# Side-chain swaps in a nanobody against a prolyl 4-hydroxylase domain protein

The target was a prolyl 4-hydroxylase alpha subunit Fe(2+) 2OG dioxygenase domain-containing protein from a marine metagenome.

Target sequence: MSALKTLADNMTHKTALRNHPNAREFHEKYPLVIKKDCLGHMSNQHIKTIILKSKDEQKRKTNVKAMMTHWLMHKQESIFAEIAVQALELAEKTGPHKIDMQTSECWGALYREGDFTQKHDHWPQLWSWVYNVECCSECSPLVFPNGHSTPSIYPEEGTMILFPAWVLHSVPSQPCNHERVIVAGNIMNMQLNPV

Starting nanobody, numbered sequentially rather than by an antibody scheme: QVQLVESGGGLVQAGGSLRLSCAASGITLSIYRMAWYRQDPGKQRALVARILRSGSTKYDDSVKGRFTISRDNAKNTVHLQMNSLKPEDTAVYYCNAYNVLGNEQYWGQGTQVTVSS

Every structure and binding outcome here was computed, not measured.

## N99H and E104K

Neither N99 nor E104, both in the binder's CDR3, had a steady target contact. This variant was predicted to bind far better than the start and became the current lead.

H99 only grazed target V85 and K104 found no steady partner, but binder R53 gained a salt bridge to target E82 and contact with V85. The added positive charge may have suited this acidic site, though neither swap was tested alone.

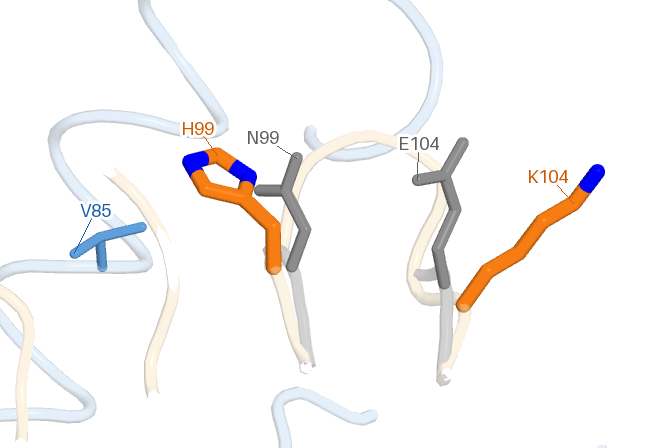
N99H and E104K with target V85, showing old side chains in gray, new ones in orange and target residues in blue. These views use one predicted model apiece and draw its polar contacts as dashes; the text follows the consensus of the predictions, so the two can differ.

## L29D and G102S

L29 in CDR1 had no lasting target contact, while G102 in CDR3 brushed target H74 and K75. The computed verdict was greatly improved binding, and both swaps were kept.

D29 remained unengaged and S102 only skimmed target K75, so their own contacts did not explain the gain. A subtle reseating may have helped: binder Y32 met target L88, binder R33 met target M190, and binder R53 added a salt bridge to target E89.

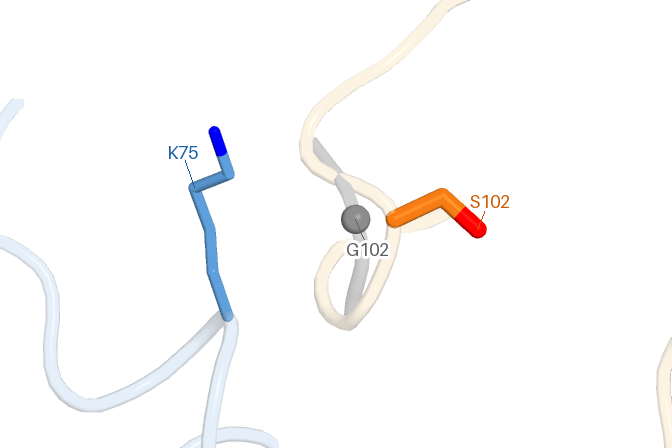
G102S beside target K75.

## R53D and Y98S

R53 in CDR2 formed salt bridges with target E82 and E89 and rested on V85. Y98 in CDR3 lay against target Q102 and M190 and hydrogen-bonded to the T103 backbone. Predicted affinity went sharply down, and the pair was dropped.

The variant could not be placed reliably on the target. Aspartate probably repelled the glutamates, and serine lacked the ring's bulk.

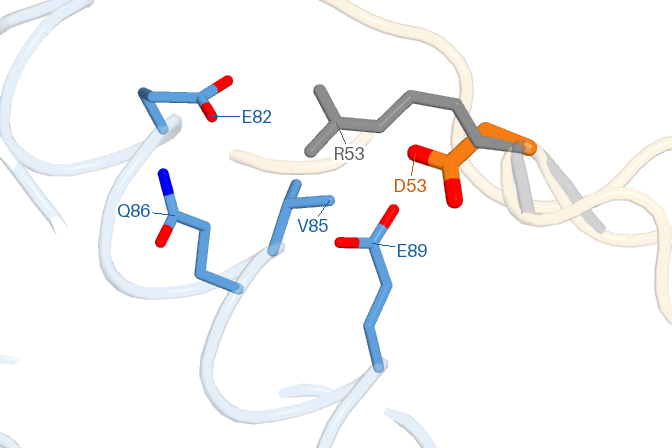
R53D laid onto the earlier design's pose, with target E82, V85 and E89.

## N103F

N103 in CDR3 touched target H74 and K75, hydrogen-bonding to the histidine. This variant's modelled binding was far weaker than the current lead's, so N103 stayed.

No trustworthy pose emerged. A phenyl ring cannot make that hydrogen bond and may have been too bulky.

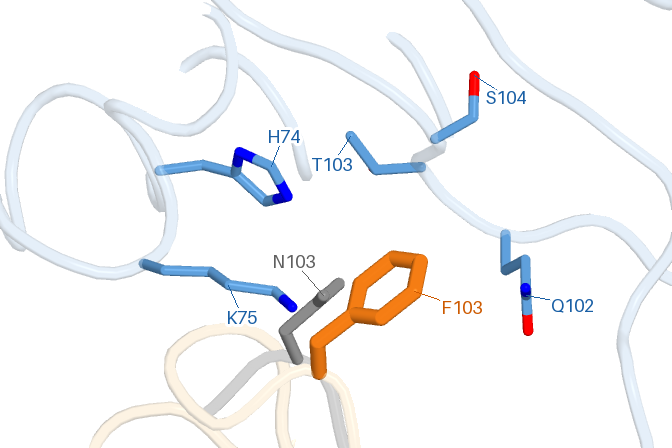
N103F with target H74, K75 and T103.

## R53I

This swap removed the arginine spanning target E82, V85 and E89. With it made, the binder was expected to grip more loosely than the current lead, and R53 was retained.

I53 only brushed target V85 and E89. Losing both salt bridges was the likely cost, since a short hydrocarbon offers neither arginine's reach nor its charge.

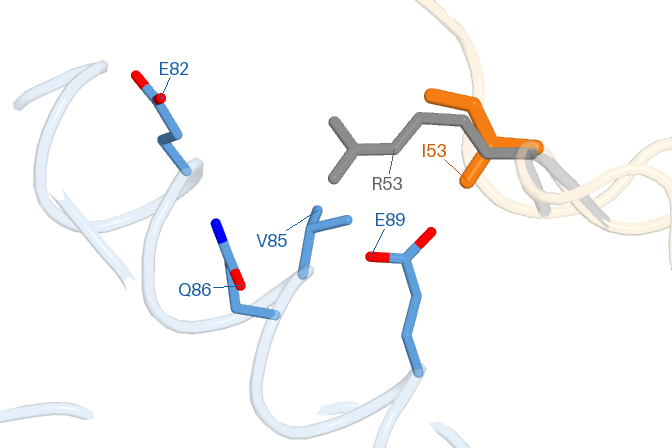
R53I with target E82, V85 and E89.

## Y98K and S102G

Y98 engaged target Q102, T103 and M190, while S102, here returned to glycine, grazed target K75. The variant bound far worse in the prediction and was set aside.

K98 kept target M190 and formed a salt bridge with D100, but lost Q102 and T103. The pose shifted, and binder R50 lost its own bridge to target D100. Lysine may simply have competed for an acid that was already paired.

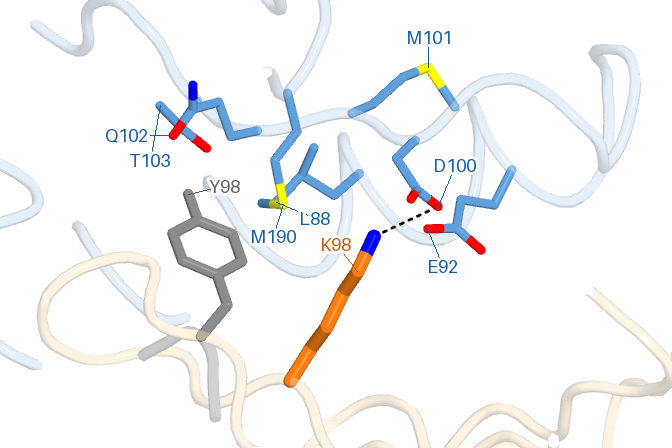
Y98K with target D100, Q102, T103 and M190.

## R33M and L52F

R33 in CDR1 formed a salt bridge with target D100 and touched M190, and L52 in CDR2 leaned on target E92. The verdict was greatly reduced predicted binding, leaving the current lead unchanged.

M33 kept only target M190. F52 still touched target E92, but binder R50 lost its bridge to that glutamate. The missing charge pairs probably mattered, though the swaps could not be separated.

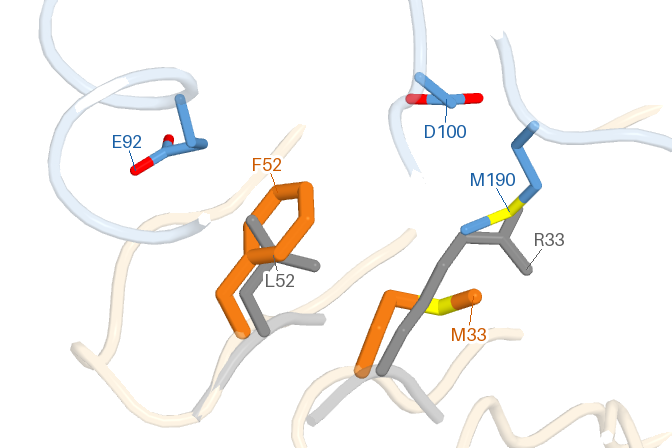
R33M and L52F with target E92, D100 and M190.

## S56V and V100Q

S56 in CDR2 hydrogen-bonded to target E92, and V100 in CDR3 nestled among target H74, A81 and V85. Computed affinity fell steeply, so neither swap was kept.

V56, lacking a hydroxyl, had no steady partner. Q100 kept target V85 and hydrogen-bonded to T103, while binder Y98 lost its bond to that residue. A long polar side chain may have fitted this largely nonpolar patch poorly.

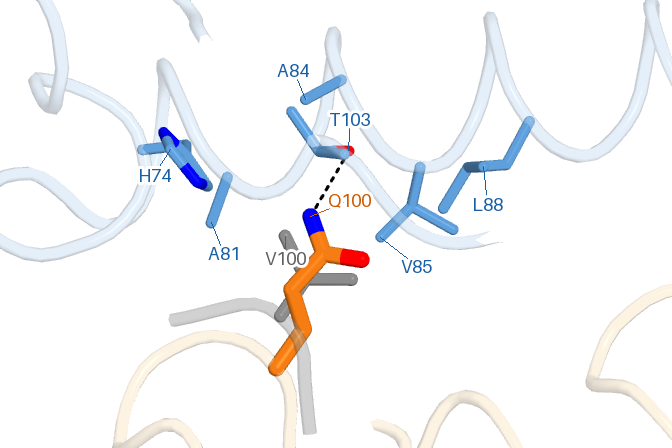
V100Q with target H74, A81, V85 and T103.

## R53V and V100Y

R53 paired with target E82 and E89, while V100 sat against target H74, A81 and V85. Binding was modelled as much weaker than the current lead's, and the variant was discarded.

Y100 kept valine's contacts, reached target L88 and hydrogen-bonded to T103. However, V53 merely grazed target E89, and binder Y98 again lost its hydrogen bond. The extra contact apparently could not offset those losses.

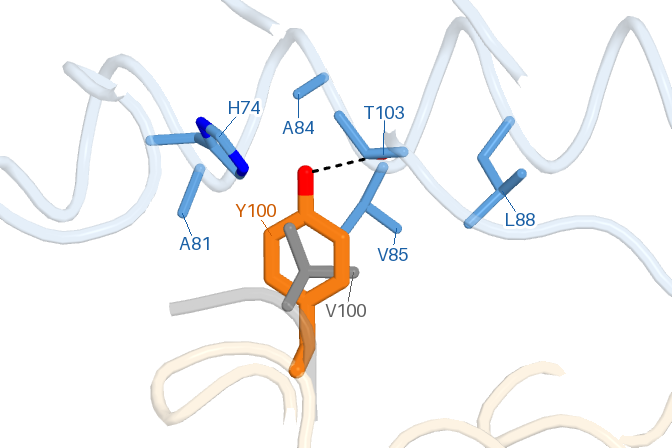
V100Y with target H74, A81, V85, L88 and T103.

## S56Q and Y98F

S56 hydrogen-bonded to target E92, and Y98 to the backbone of target T103. With both swapped, the predicted grip was far looser, so the current lead stood.

Q56 touched target E92 without a hydrogen bond. F98 preserved the ring contacts with target Q102 and M190 but lost the backbone bond, suggesting that one or both hydroxyls mattered.

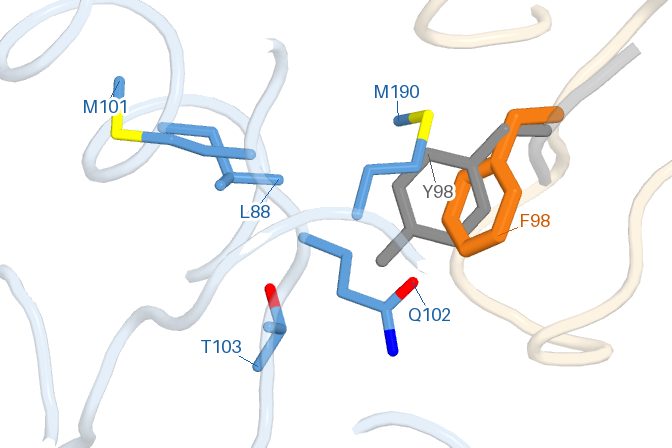
Y98F with target Q102, T103 and M190.

## L52D and Q105A

L52 rested against target E92, and Q105 in CDR3 hydrogen-bonded to the backbone of target Q191. This variant was computed to bind far worse and went no further.

D52 put a negative charge near target E92, while A105 scarcely reached target M190 and Q191. Repulsion and the lost hydrogen bond were both plausible causes.

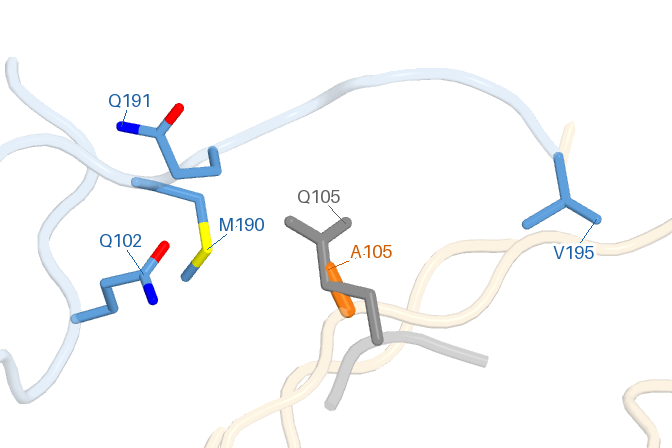
Q105A with target M190 and Q191.

## R53S and Q105E

R53 bridged target E82 and E89, and Q105 held the backbone of target Q191. The modelled verdict was much reduced binding, and both swaps were dropped.

S53 hydrogen-bonded to target E89, while E105 lay against target L192 without the backbone bond. A neutral hydrogen bond was probably a poor substitute for arginine's salt bridges, though either swap could have contributed.

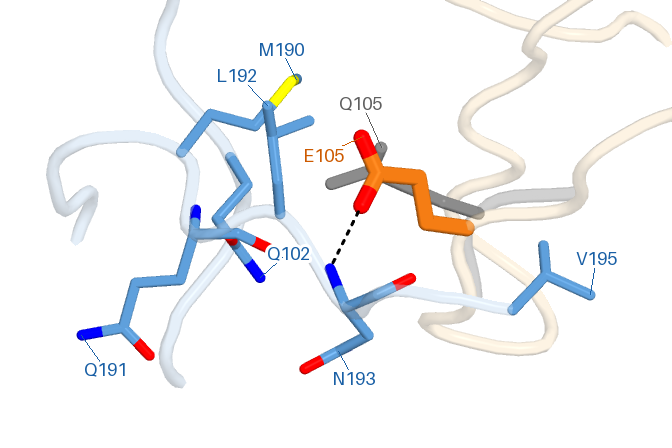
Q105E with target Q191 and L192.

## R53N and N103S

R53 reached target E82, V85 and E89, while N103 contacted target H74 and K75. Expected affinity dropped sharply, and the current lead remained.

N53 hydrogen-bonded to target E89, and S103 kept a bond to target H74 and contact with K75. With position 103 largely still engaged, the lost salt bridges seemed the likelier cause, but this was not isolated.

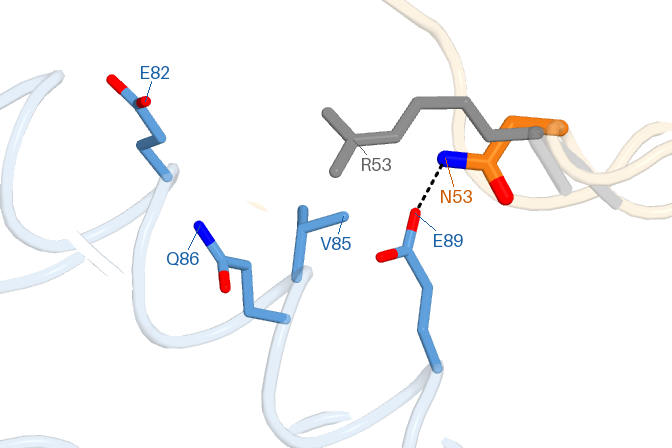
R53N with target E82, V85 and E89.

## L101G

L101 in CDR3 pressed against target K75, S78 and A81. This variant's predicted binding was stronger than the current lead's, and it took over that role.

G101 only skimmed target H74, K75 and A81, while binder K58 moved its hydrogen bond from the backbone of target H97 to that of K98. The contacts did not explain the gain, but glycine may have relieved crowding or let the loop turn more easily.

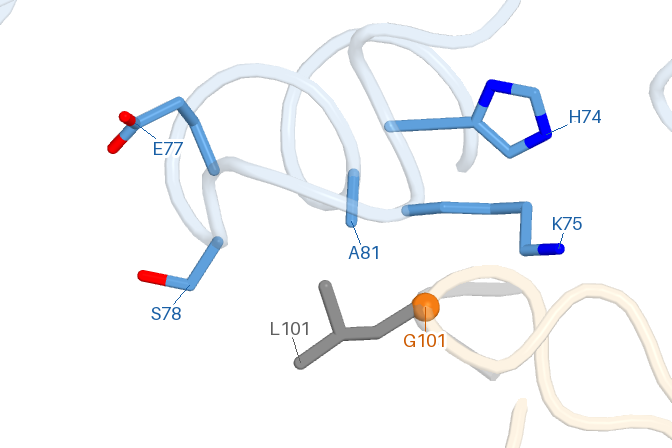
L101G with target H74, K75, S78 and A81.

## L52Y

L52 lay alongside target E92. Once it became tyrosine, the binder was expected to hold on far more loosely, so leucine stayed.

Y52 kept that contact and hydrogen-bonded to target D100, but binder K58 lost its salt bridge to the same aspartate. As in the L52F variant, a larger ring may have disturbed a neighbouring charge pair.

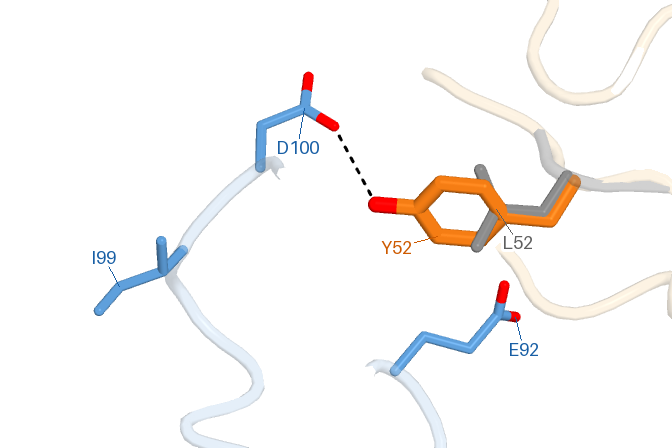
L52Y with target E92, I99 and D100.

## K58F and Y98H

K58 in CDR2 formed a salt bridge with target D100, touched target K98 and hydrogen-bonded to its backbone. Binder Y98 engaged target Q102, T103 and M190. The variant was predicted to bind far worse and was not kept.

No dependable pose was found. Phenylalanine removed a charge, and histidine was perhaps too short to make tyrosine's hydrogen bond.

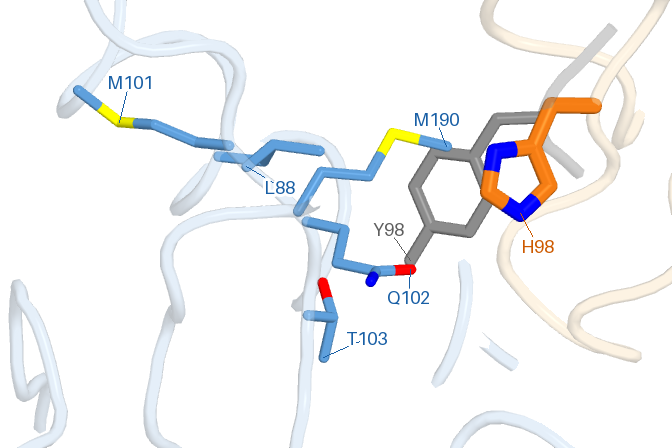
Y98H with target Q102, T103 and M190.

## What this target wants from a binder

The best design carried L29D, N99H, L101G, G102S and E104K. It was predicted to bind far better than the start, with a confidently modelled interface.

Final sequence: QVQLVESGGGLVQAGGSLRLSCAASGITDSIYRMAWYRQDPGKQRALVARILRSGSTKYDDSVKGRFTISRDNAKNTVHLQMNSLKPEDTAVYYCNAYHVGSNKQYWGQGTQVTVSS

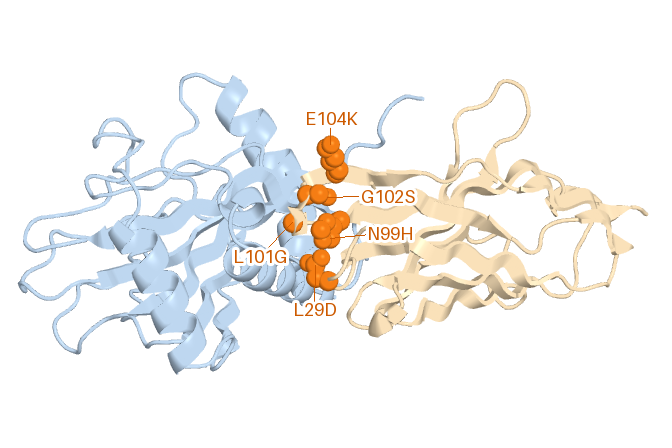
The final complex, with the target pale blue, the binder pale orange and side chains that differ from the start as orange spheres.

The predictions favored positive side chains facing the target's acids: binder R53 at target E82 and E89, binder R50 at target E92 and D100, and binder R33 and K58 at target D100. The evidence was clearest for R53, whose replacement lowered predicted binding even alone. Near target E92, they favored leucine at binder position 52 and, less certainly, serine at 56.

In CDR3, they favored tyrosine's ring and hydroxyl at 98, compact nonpolar valine at 100, glycine over leucine at 101, and hydrogen-bonding amides at 103 and 105. Of these, only 101 and 103 were tested singly. Binder Y32, Y37 and W107 added nonpolar contact but were never varied.

The predictions disfavored acids facing target glutamates, aromatic rings at binder positions 52 and 103, and new contacts that displaced established salt bridges or backbone hydrogen bonds. The predicted gains came instead from changing residues with little direct contact and from trimming one side chain in CDR3.